The target is a bacterial acyltransferase: MVQTGKKPKWGLNVFRPLRNGFVRAKWLYYTKFWGMDIDPTASFSLSVRFDKTNPKGLHIGAETYVAFEAAILTHDLTRGLYLHTRIGKRCFIGARSIILPGVEIGDECVIGSGSVVTKSVPPRSLVAGNPAKIIRSDIKIISRYGRMAEGSGHPPTAEFKEVVRPSDGSERVR

The starting antibody Fv, numbered sequentially along each chain: VH: EVQLVESGGGLVQPGGSLRLSCAASGYTISSNWTHWVRQAPGKGLEWVARVYASSGDTSYNQKFKGRFTLSVDNSKNTAYLQMNSLRAEDTAVYYCARFILMWWGQGTLVTVSS VL: DIQMTQSPSSLSASVGDRVTITCRSSQSIDDIYGNKRLHWYQQKPGKAPKLLIYTADTLMSGVPSRFSGSGSGTDFTLTISSLQPEDFATYFCSQYLKLPYTFGQGTKVEIK

Structure prediction before any mutation:
Amino acid sequence: MVQTGKKPKWGLNVFRPLRNGFVRAKWLYYTKFWGMDIDPTASFSLSVRFDKTNPKGLHIGAETYVAFEAAILTHDLTRGLYLHTRIGKRCFIGARSIILPGVEIGDECVIGSGSVVTKSVPPRSLVAGNPAKIIRSDIKIISRYGRMAEGSGHPPTAEFKEVVRPSDGSERVR
Amino acid sequence: EVQLVESGGGLVQPGGSLRLSCAASGYTISSNWTHWVRQAPGKGLEWVARVYASSGDTSYNQKFKGRFTLSVDNSKNTAYLQMNSLRAEDTAVYYCARFILMWWGQGTLVTVSS
Amino acid sequence: DIQMTQSPSSLSASVGDRVTITCRSSQSIDDIYGNKRLHWYQQKPGKAPKLLIYTADTLMSGVPSRFSGSGSGTDFTLTISSLQPEDFATYFCSQYLKLPYTFGQGTKVEIK
Repeated sequence: MVQTGKKPKWGLNVFRPLRNGFVRAKWLYYTKFWGMDIDPTASFSLSVRFDKTNPKGLHIGAETYVAFEAAILTHDLTRGLYLHTRIGKRCFIGARSIILPGVEIGDECVIGSGSVVTKSVPPRSLVAGNPAKIIRSDIKIISRYGRMAEGSGHPPTAEFKEVVRPSDGSERVR
Repeated sequence: EVQLVESGGGLVQPGGSLRLSCAASGYTISSNWTHWVRQAPGKGLEWVARVYASSGDTSYNQKFKGRFTLSVDNSKNTAYLQMNSLRAEDTAVYYCARFILMWWGQGTLVTVSS
Repeated sequence: DIQMTQSPSSLSASVGDRVTITCRSSQSIDDIYGNKRLHWYQQKPGKAPKLLIYTADTLMSGVPSRFSGSGSGTDFTLTISSLQPEDFATYFCSQYLKLPYTFGQGTKVEIK
């Protein structure tokens, strides 16, 4: 059954193509119907909350991943502002994080889960908290979706899954 | 690591034109603001313009309205400042800078003189 | 345009001295989230400006801890706690809240 390296017909691989199809359909919905600027190499959870009130203000760079229930906001109704919120390339936007309107995130950043980002984040930063603060500067991103060199190693007691690789590190399959 | 290298400066007569280049390395200009800032000899710093390379979005200091134009070549990882109708008061060192003015190049001198 | 005014325009100091430079903006440069949209730069003759402090109080990587920044609203301060020989330079503040971005006129720190 698995001695040739092929995965069983029944298992995680069966559901991966279906999930990937839904993500691609959502990408078309966001980019073609709403006009959002999302690089075709970027990816995201099906549960993301992209601001549809100002869709032209949303900008996501190449090879960035936006994790489940993360919100990217581009308008501030209480002040009547419609802003450009820009996320650079090869970033990881952590689960249930909130990127406030007008924030600009540089290339190769990691936004910790549950963070509220209220100010622009310089490239190669790891930030977390509410309001988010820089935890580390000059981080090394080695591959797409914000995969860090430090976090790319194997956990001592778990199967190798990079925290910032959506298909592997977040327990998600593309 | 991250470097910005300006070039294209030189001596030009009033009314002339120059195109400055900002060649970036160690990062991709496509998902970054690239700014131009100038400094006249013995004077302070003056912001000129910026461009977000992937979208082509630009902002200009109104002081230079119509004379200076930004462009980008993403394949060369390079931004350009086209300066036309140059005047003596445009004599300065021109710097490029990245993101929110965090990393600067070494500058290129533009001299406008008869 | 937001005007940035530095004080003093120049100062003379000795190695080991505590140096304080102030920067005042013509209007508040706190953004809608309370971020203080102010940078401090150091510039040596013939060189490009070097960012020391961003967002009023956060040191750039590699900048010595003797540099610090503080302030909010319209009033900001750069402090060098113990001046070193390599710190003799011109210092600029800048705001990045509203376009056009603007800079203070500079403060020249000279050896006494």

All structures and binding outcomes here are predictions from modeled interfaces, not measurements.

## VH S55A and R98K

VH S55, in CDR-H2, only grazes target R86, while VH R98, in CDR-H3, forms a salt bridge with target D107 and rests on P123. Changing them to alanine and lysine is expected to hurt badly. The variant has no reliable pose, so its contacts are unknown. Lysine keeps the charge but may lack the reach and hydrogen-bonding geometry of arginine. The starting design remains the template, the best so far.

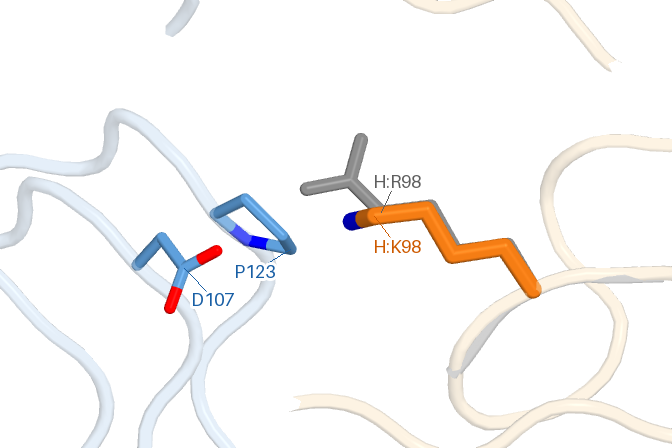
VH R98K near target D107 and P123, laid onto the template's pose, with the old side chain gray, the new one orange and target residues blue. Each close-up shows one of several predicted models, with close polar atoms joined by dashes; the discussion ignores those that don't recur across predictions.

## VH S31K and F99N

VH S31 sits against target G88 and hydrogen-bonds to D107. VH F99 lies across target E104 to G106 and V121 to P123. The predicted effect of S31K with F99N is strongly negative, and no dependable pose emerges. A small, polar asparagine probably cannot cover the ring's broad footprint, though lysine could also crowd the serine's site.

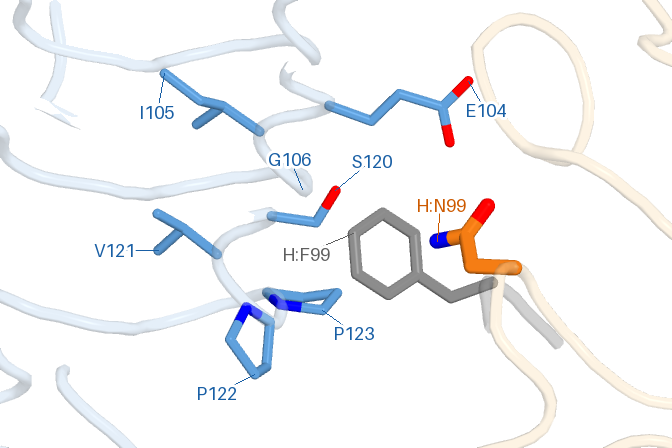
VH F99N, laid onto the template's pose, beside target E104 to G106 and S120 to P123.

## VH Y52D and VL Y33I

VH Y52 leans on target R86. VL Y33, in CDR-L1, packs against target L100 and T118 and hydrogen-bonds to the P101 backbone. Replacing both tyrosines is expected to hurt greatly. The binder cannot be placed with confidence, but lost flat packing surface is a plausible cause.

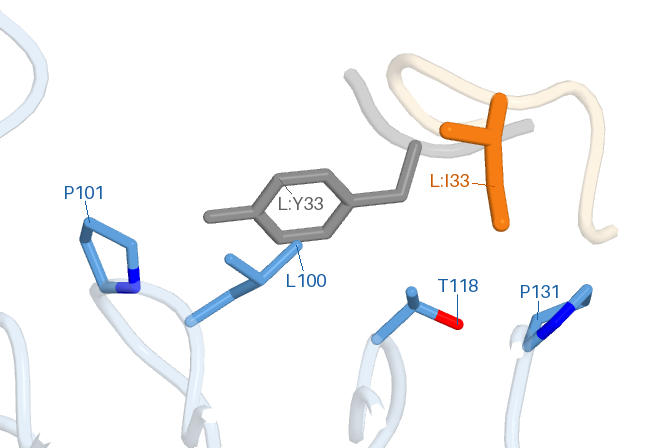
VL Y33I, laid onto the template's pose, with target L100, P101, T118 and P131.

## VL I32L and Y33D

VL I32 touches target R79 and L81, with a backbone hydrogen bond to R79, and neighboring VL Y33 covers target L100 and T118. With leucine and aspartate in their places, the predicted effect is sharply negative and the pose uncertain. The aspartate is the likelier culprit, since it puts a charge where a ring meets a leucine.

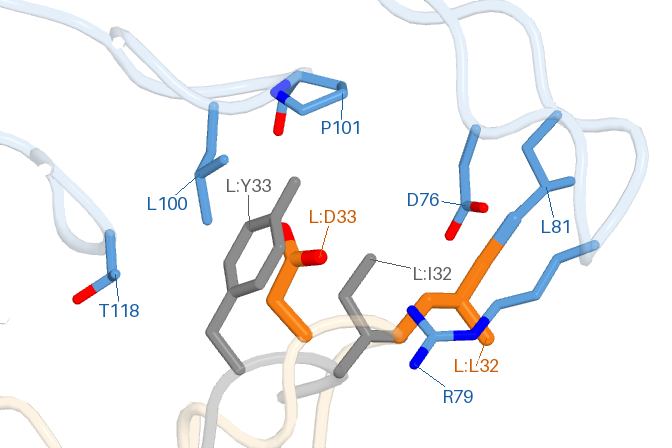
VL I32L and Y33D with target D76, R79, L81, L100, P101 and T118.

## VH Y52V and R98N

This variant shortens both VH Y52, which rests on target R86, and VH R98, the partner of target D107. It is expected to hurt severely, and yields no trustworthy pose. Asparagine cannot form a salt bridge and valine offers arginine no aromatic face, so either change could be responsible.

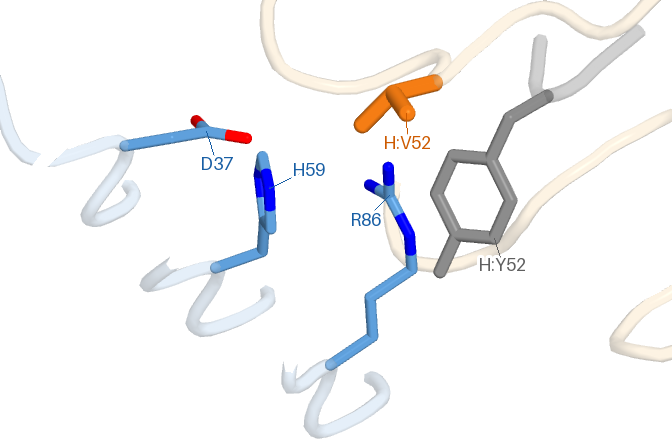
VH Y52V with target D37, H59 and R86.

## VL T55D and S61T

In CDR-L2, VL T55 brushes target K119 and VL S61 hydrogen-bonds to target D138. The predicted effect of T55D with S61T is positive, and this variant becomes the template.

The contacts do not explain the gain. VL D55 still only brushes K119, and VL T61 gives up the hydrogen bond for a faint touch on target S137 and D138. Longer-range attraction between aspartate and lysine is one possibility.

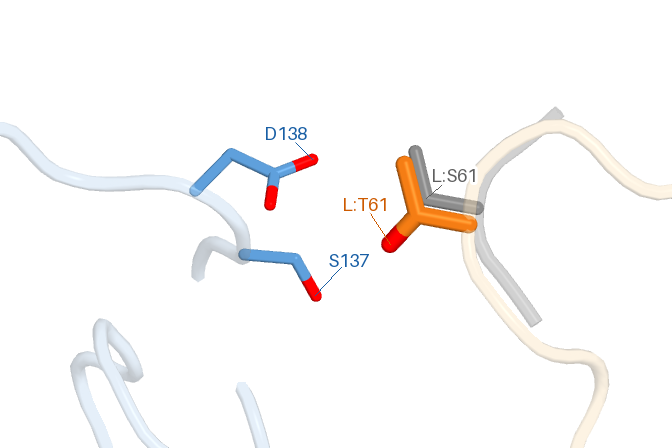
VL S61T beside target S137 and D138.

## VH T28D and W33N

In CDR-H1, VH T28 packs against target K89 and hydrogen-bonds to it. VH W33 rests on target R86 and hydrogen-bonds to E104. Aspartate at 28 and asparagine at 33 are together expected to help, and both join the template.

VH D28 now forms a salt bridge with K89, the likeliest source of the gain, while the smaller VH N33 keeps the tryptophan's contacts. Nearby, VH Y52 reaches target H59 and VH S54 bonds to target D37. These gains apparently outweigh VH R50 approaching the like-charged R86 and some lost contacts, including VH R98's with target P123 and VL I32's backbone bond to target R79.

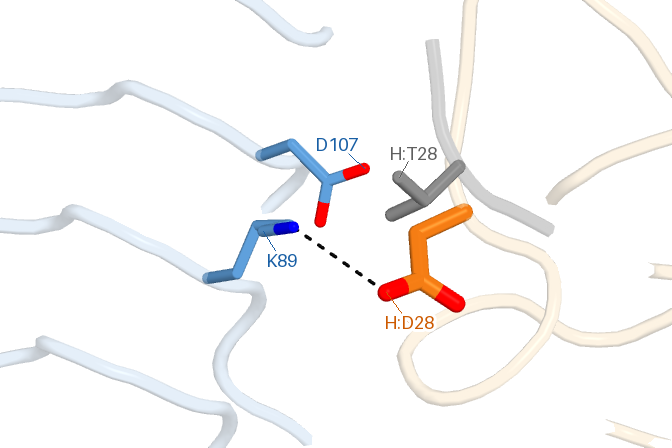
VH T28D with target K89 and D107.

## VH R98F and M102L

VH R98 pairs with target D107, and VH M102 lies against target P122. Phenylalanine and leucine here have a strongly negative predicted effect. Neither holds a steady target contact, and the binder shifts, bringing VH Y27 onto target P123. Every replacement of R98 has come with a large loss, suggesting that the arginine matters, although it has never been changed alone.

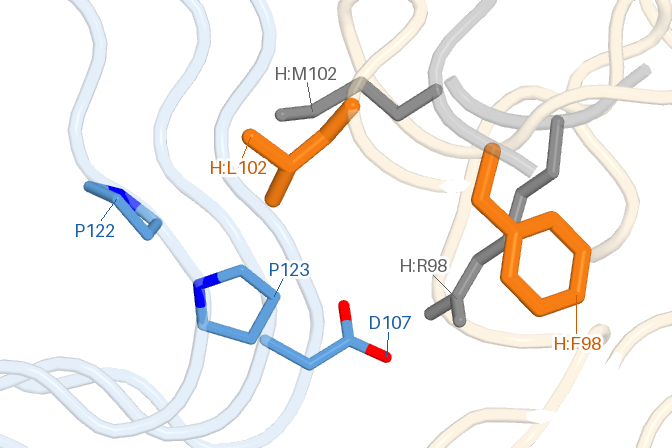
VH M102L and R98F with target D107, P122 and P123.

## VL D31Y and D55E

VL D31 makes only glancing contact with target T118, as VL D55 does with target K119. Enlarging them to tyrosine and glutamate is expected to hurt, so the template keeps both aspartates.

The new contacts look attractive and leave the loss unexplained. VL Y31 packs on target L81, L83 and P101 and bonds to the P101 backbone, while VL E55 lies along target K119 and hydrogen-bonds to S120. More contact need not mean better predicted binding.

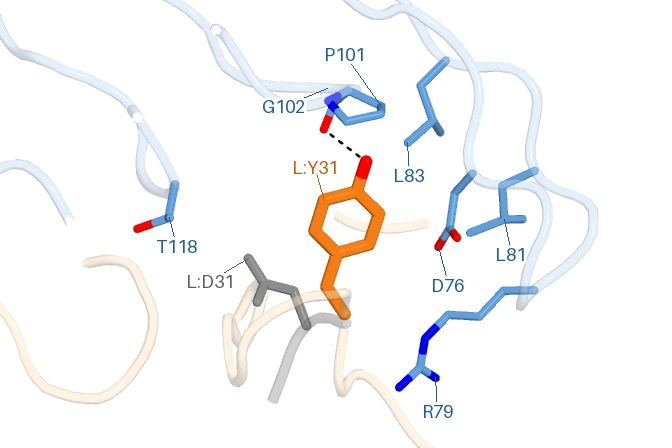
VL D31Y among target D76, R79, L81, L83, P101, G102 and T118.

## VH N33K and VL Y54I

VH N33 touches target R86 and bonds to E104, while VL Y54, a framework residue, packs against target P122. For lysine and isoleucine at these sites, the predicted effect is heavily negative.

VH K33 gains salt bridges to target E104 and E171, but VL I54 has no lasting contact. The pose moves, and VH Y52 and S54 let go of target H59 and D37. Losing the ring against the proline may cost more than the charge pairs return.

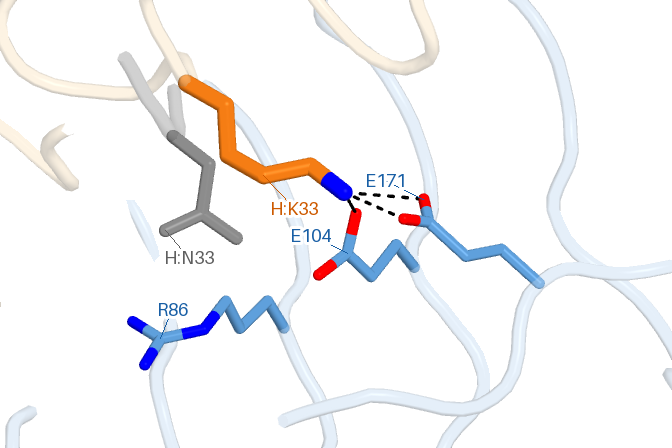
VH N33K with target R86, E104 and E171.

## VH D28T and VL Y33W

This variant restores threonine at VH 28, where aspartate pairs with target K89, and enlarges VL Y33, which sits on target L100 and T118. The pair is expected to hurt. The salt bridge reverts to a hydrogen bond, while VL W33 keeps the tyrosine's packing and adds target P101. That fits a benefit from the charge at VH 28, though the bulkier ring may carry its own cost.

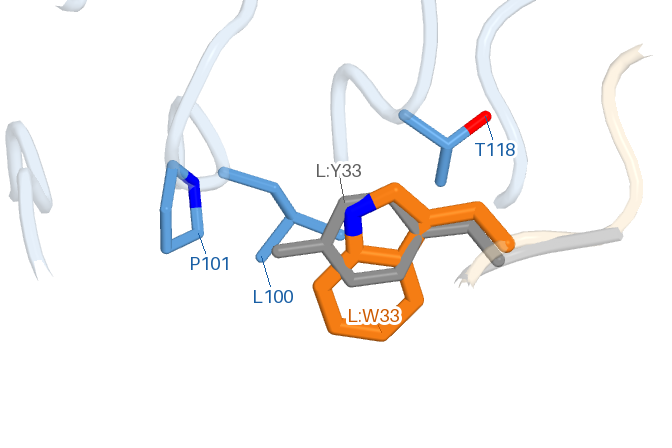
VL Y33W against target L100, P101 and T118.

## VH S31T and S55R

VH S31 contacts target G88 and D107, and VH S55 now rests on target D37. With threonine and arginine substituted, the predicted effect is negative.

VH T31 keeps the serine's contacts, and VH R55 adds a salt bridge to D37 and a hydrogen bond to the target M36 backbone. However, VH R98 loses its salt bridge to D107. The extra methyl group beside that aspartate may disturb the pairing, and the new bridge does not seem to compensate.

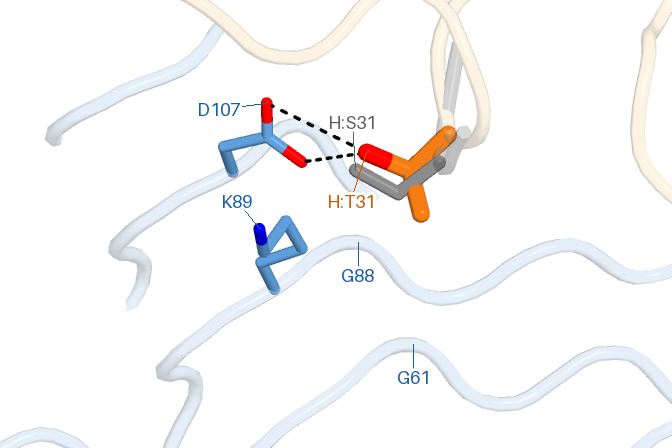
VH S31T with target G61, G88, K89 and D107.

## VL Y33N and Y54K

VL Y33 covers target L100 and T118, and VL Y54 covers target P122. Swapping these rings for asparagine and lysine is expected to hurt a great deal. In a shifted pose, VL N33 still touches L100 and bonds to the backbone of target P101 and T118, but VL K54 merely skims target S120. Polar contacts appear to be a poor substitute for aromatic packing here.

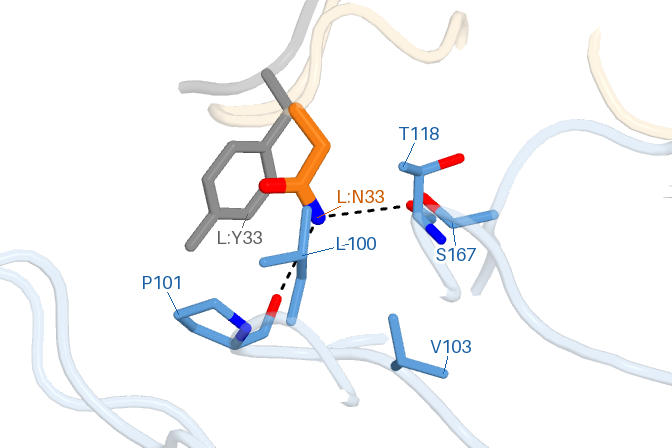
VL Y33N with target L100, P101, V103, T118 and S167.

## VH D28Y and VL Y54V

Here tyrosine replaces VH D28, the partner of target K89, and valine replaces VL Y54 on target P122. The predicted effect is steeply negative.

VH Y28 hardly reaches K89 or D107, VL V54 ends up grazing target V164 and R165, and VH R98 loses D107. The pose has moved in every variant lacking VL Y54, which hints that this ring helps seat the binder.

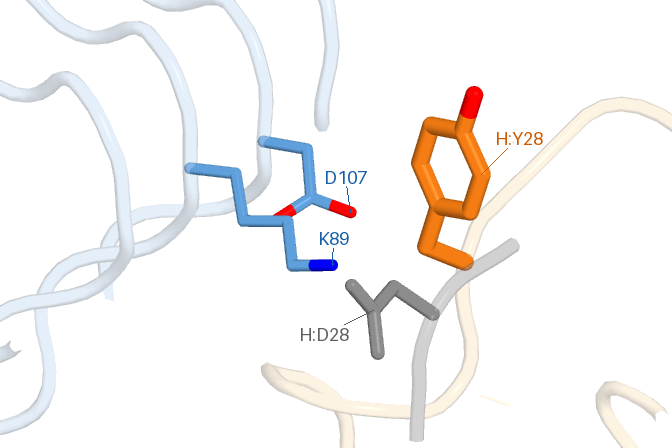
VH D28Y near target K89 and D107.

## VH D28W and VL Y33S

VH D28 bridges to target K89, and VL Y33 spans target L100 and T118. Tryptophan and serine in their places are expected to hurt considerably. VH W28 packs on K89 but cannot pair with its charge, VL S33 keeps only T118, and VH F99 slips off target P122. The lost salt bridge and reduced packing may both contribute.

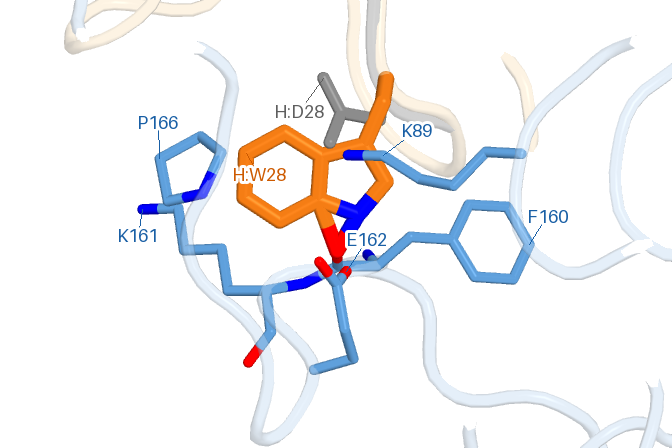
VH D28W, with the old binder laid onto the new pose, near target K89, F160, K161, E162 and P166.

## What the target wants

The best design carries VH T28D and W33N with VL T55D and S61T, and is predicted to bind far better than the start: VH: EVQLVESGGGLVQPGGSLRLSCAASGYDISSNNTHWVRQAPGKGLEWVARVYASSGDTSYNQKFKGRFTLSVDNSKNTAYLQMNSLRAEDTAVYYCARFILMWWGQGTLVTVSS VL: DIQMTQSPSSLSASVGDRVTITCRSSQSIDDIYGNKRLHWYQQKPGKAPKLLIYDADTLMTGVPSRFSGSGSGTDFTLTISSLQPEDFATYFCSQYLKLPYTFGQGTKVEIK

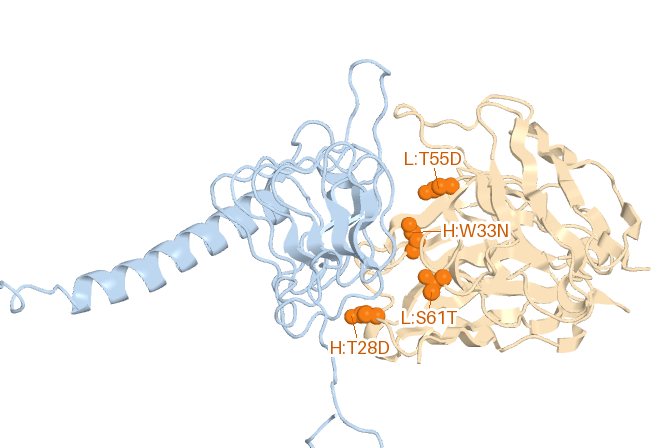
The final complex, with the target pale blue, the binder pale orange and side chains that differ from the start as orange spheres.

Because all changes came in pairs, preferences at single positions are inferences. The predictions favor matched charges: aspartate at VH 28 for target K89, and arginine at VH 98 for target D107, supported by hydrogen bonds from the small VH S31 and N32. VH D57, never varied, pairs with target R86, and asparagine at VH 33 suffices to bond with target E104.

They also favor aromatic rings for packing: VH F99 across target E104 to G106 and V121 to P123, VH Y52 on target H59 and R86, VL Y33 on target L100 and T118, and VL Y54 on target P122.

The models argue against trading those rings for smaller or charged side chains, putting a neutral residue at VH 28, or replacing VH R98, even with lysine. Extra contacts at the interface's edge look unpromising when they come at the expense of these central interactions.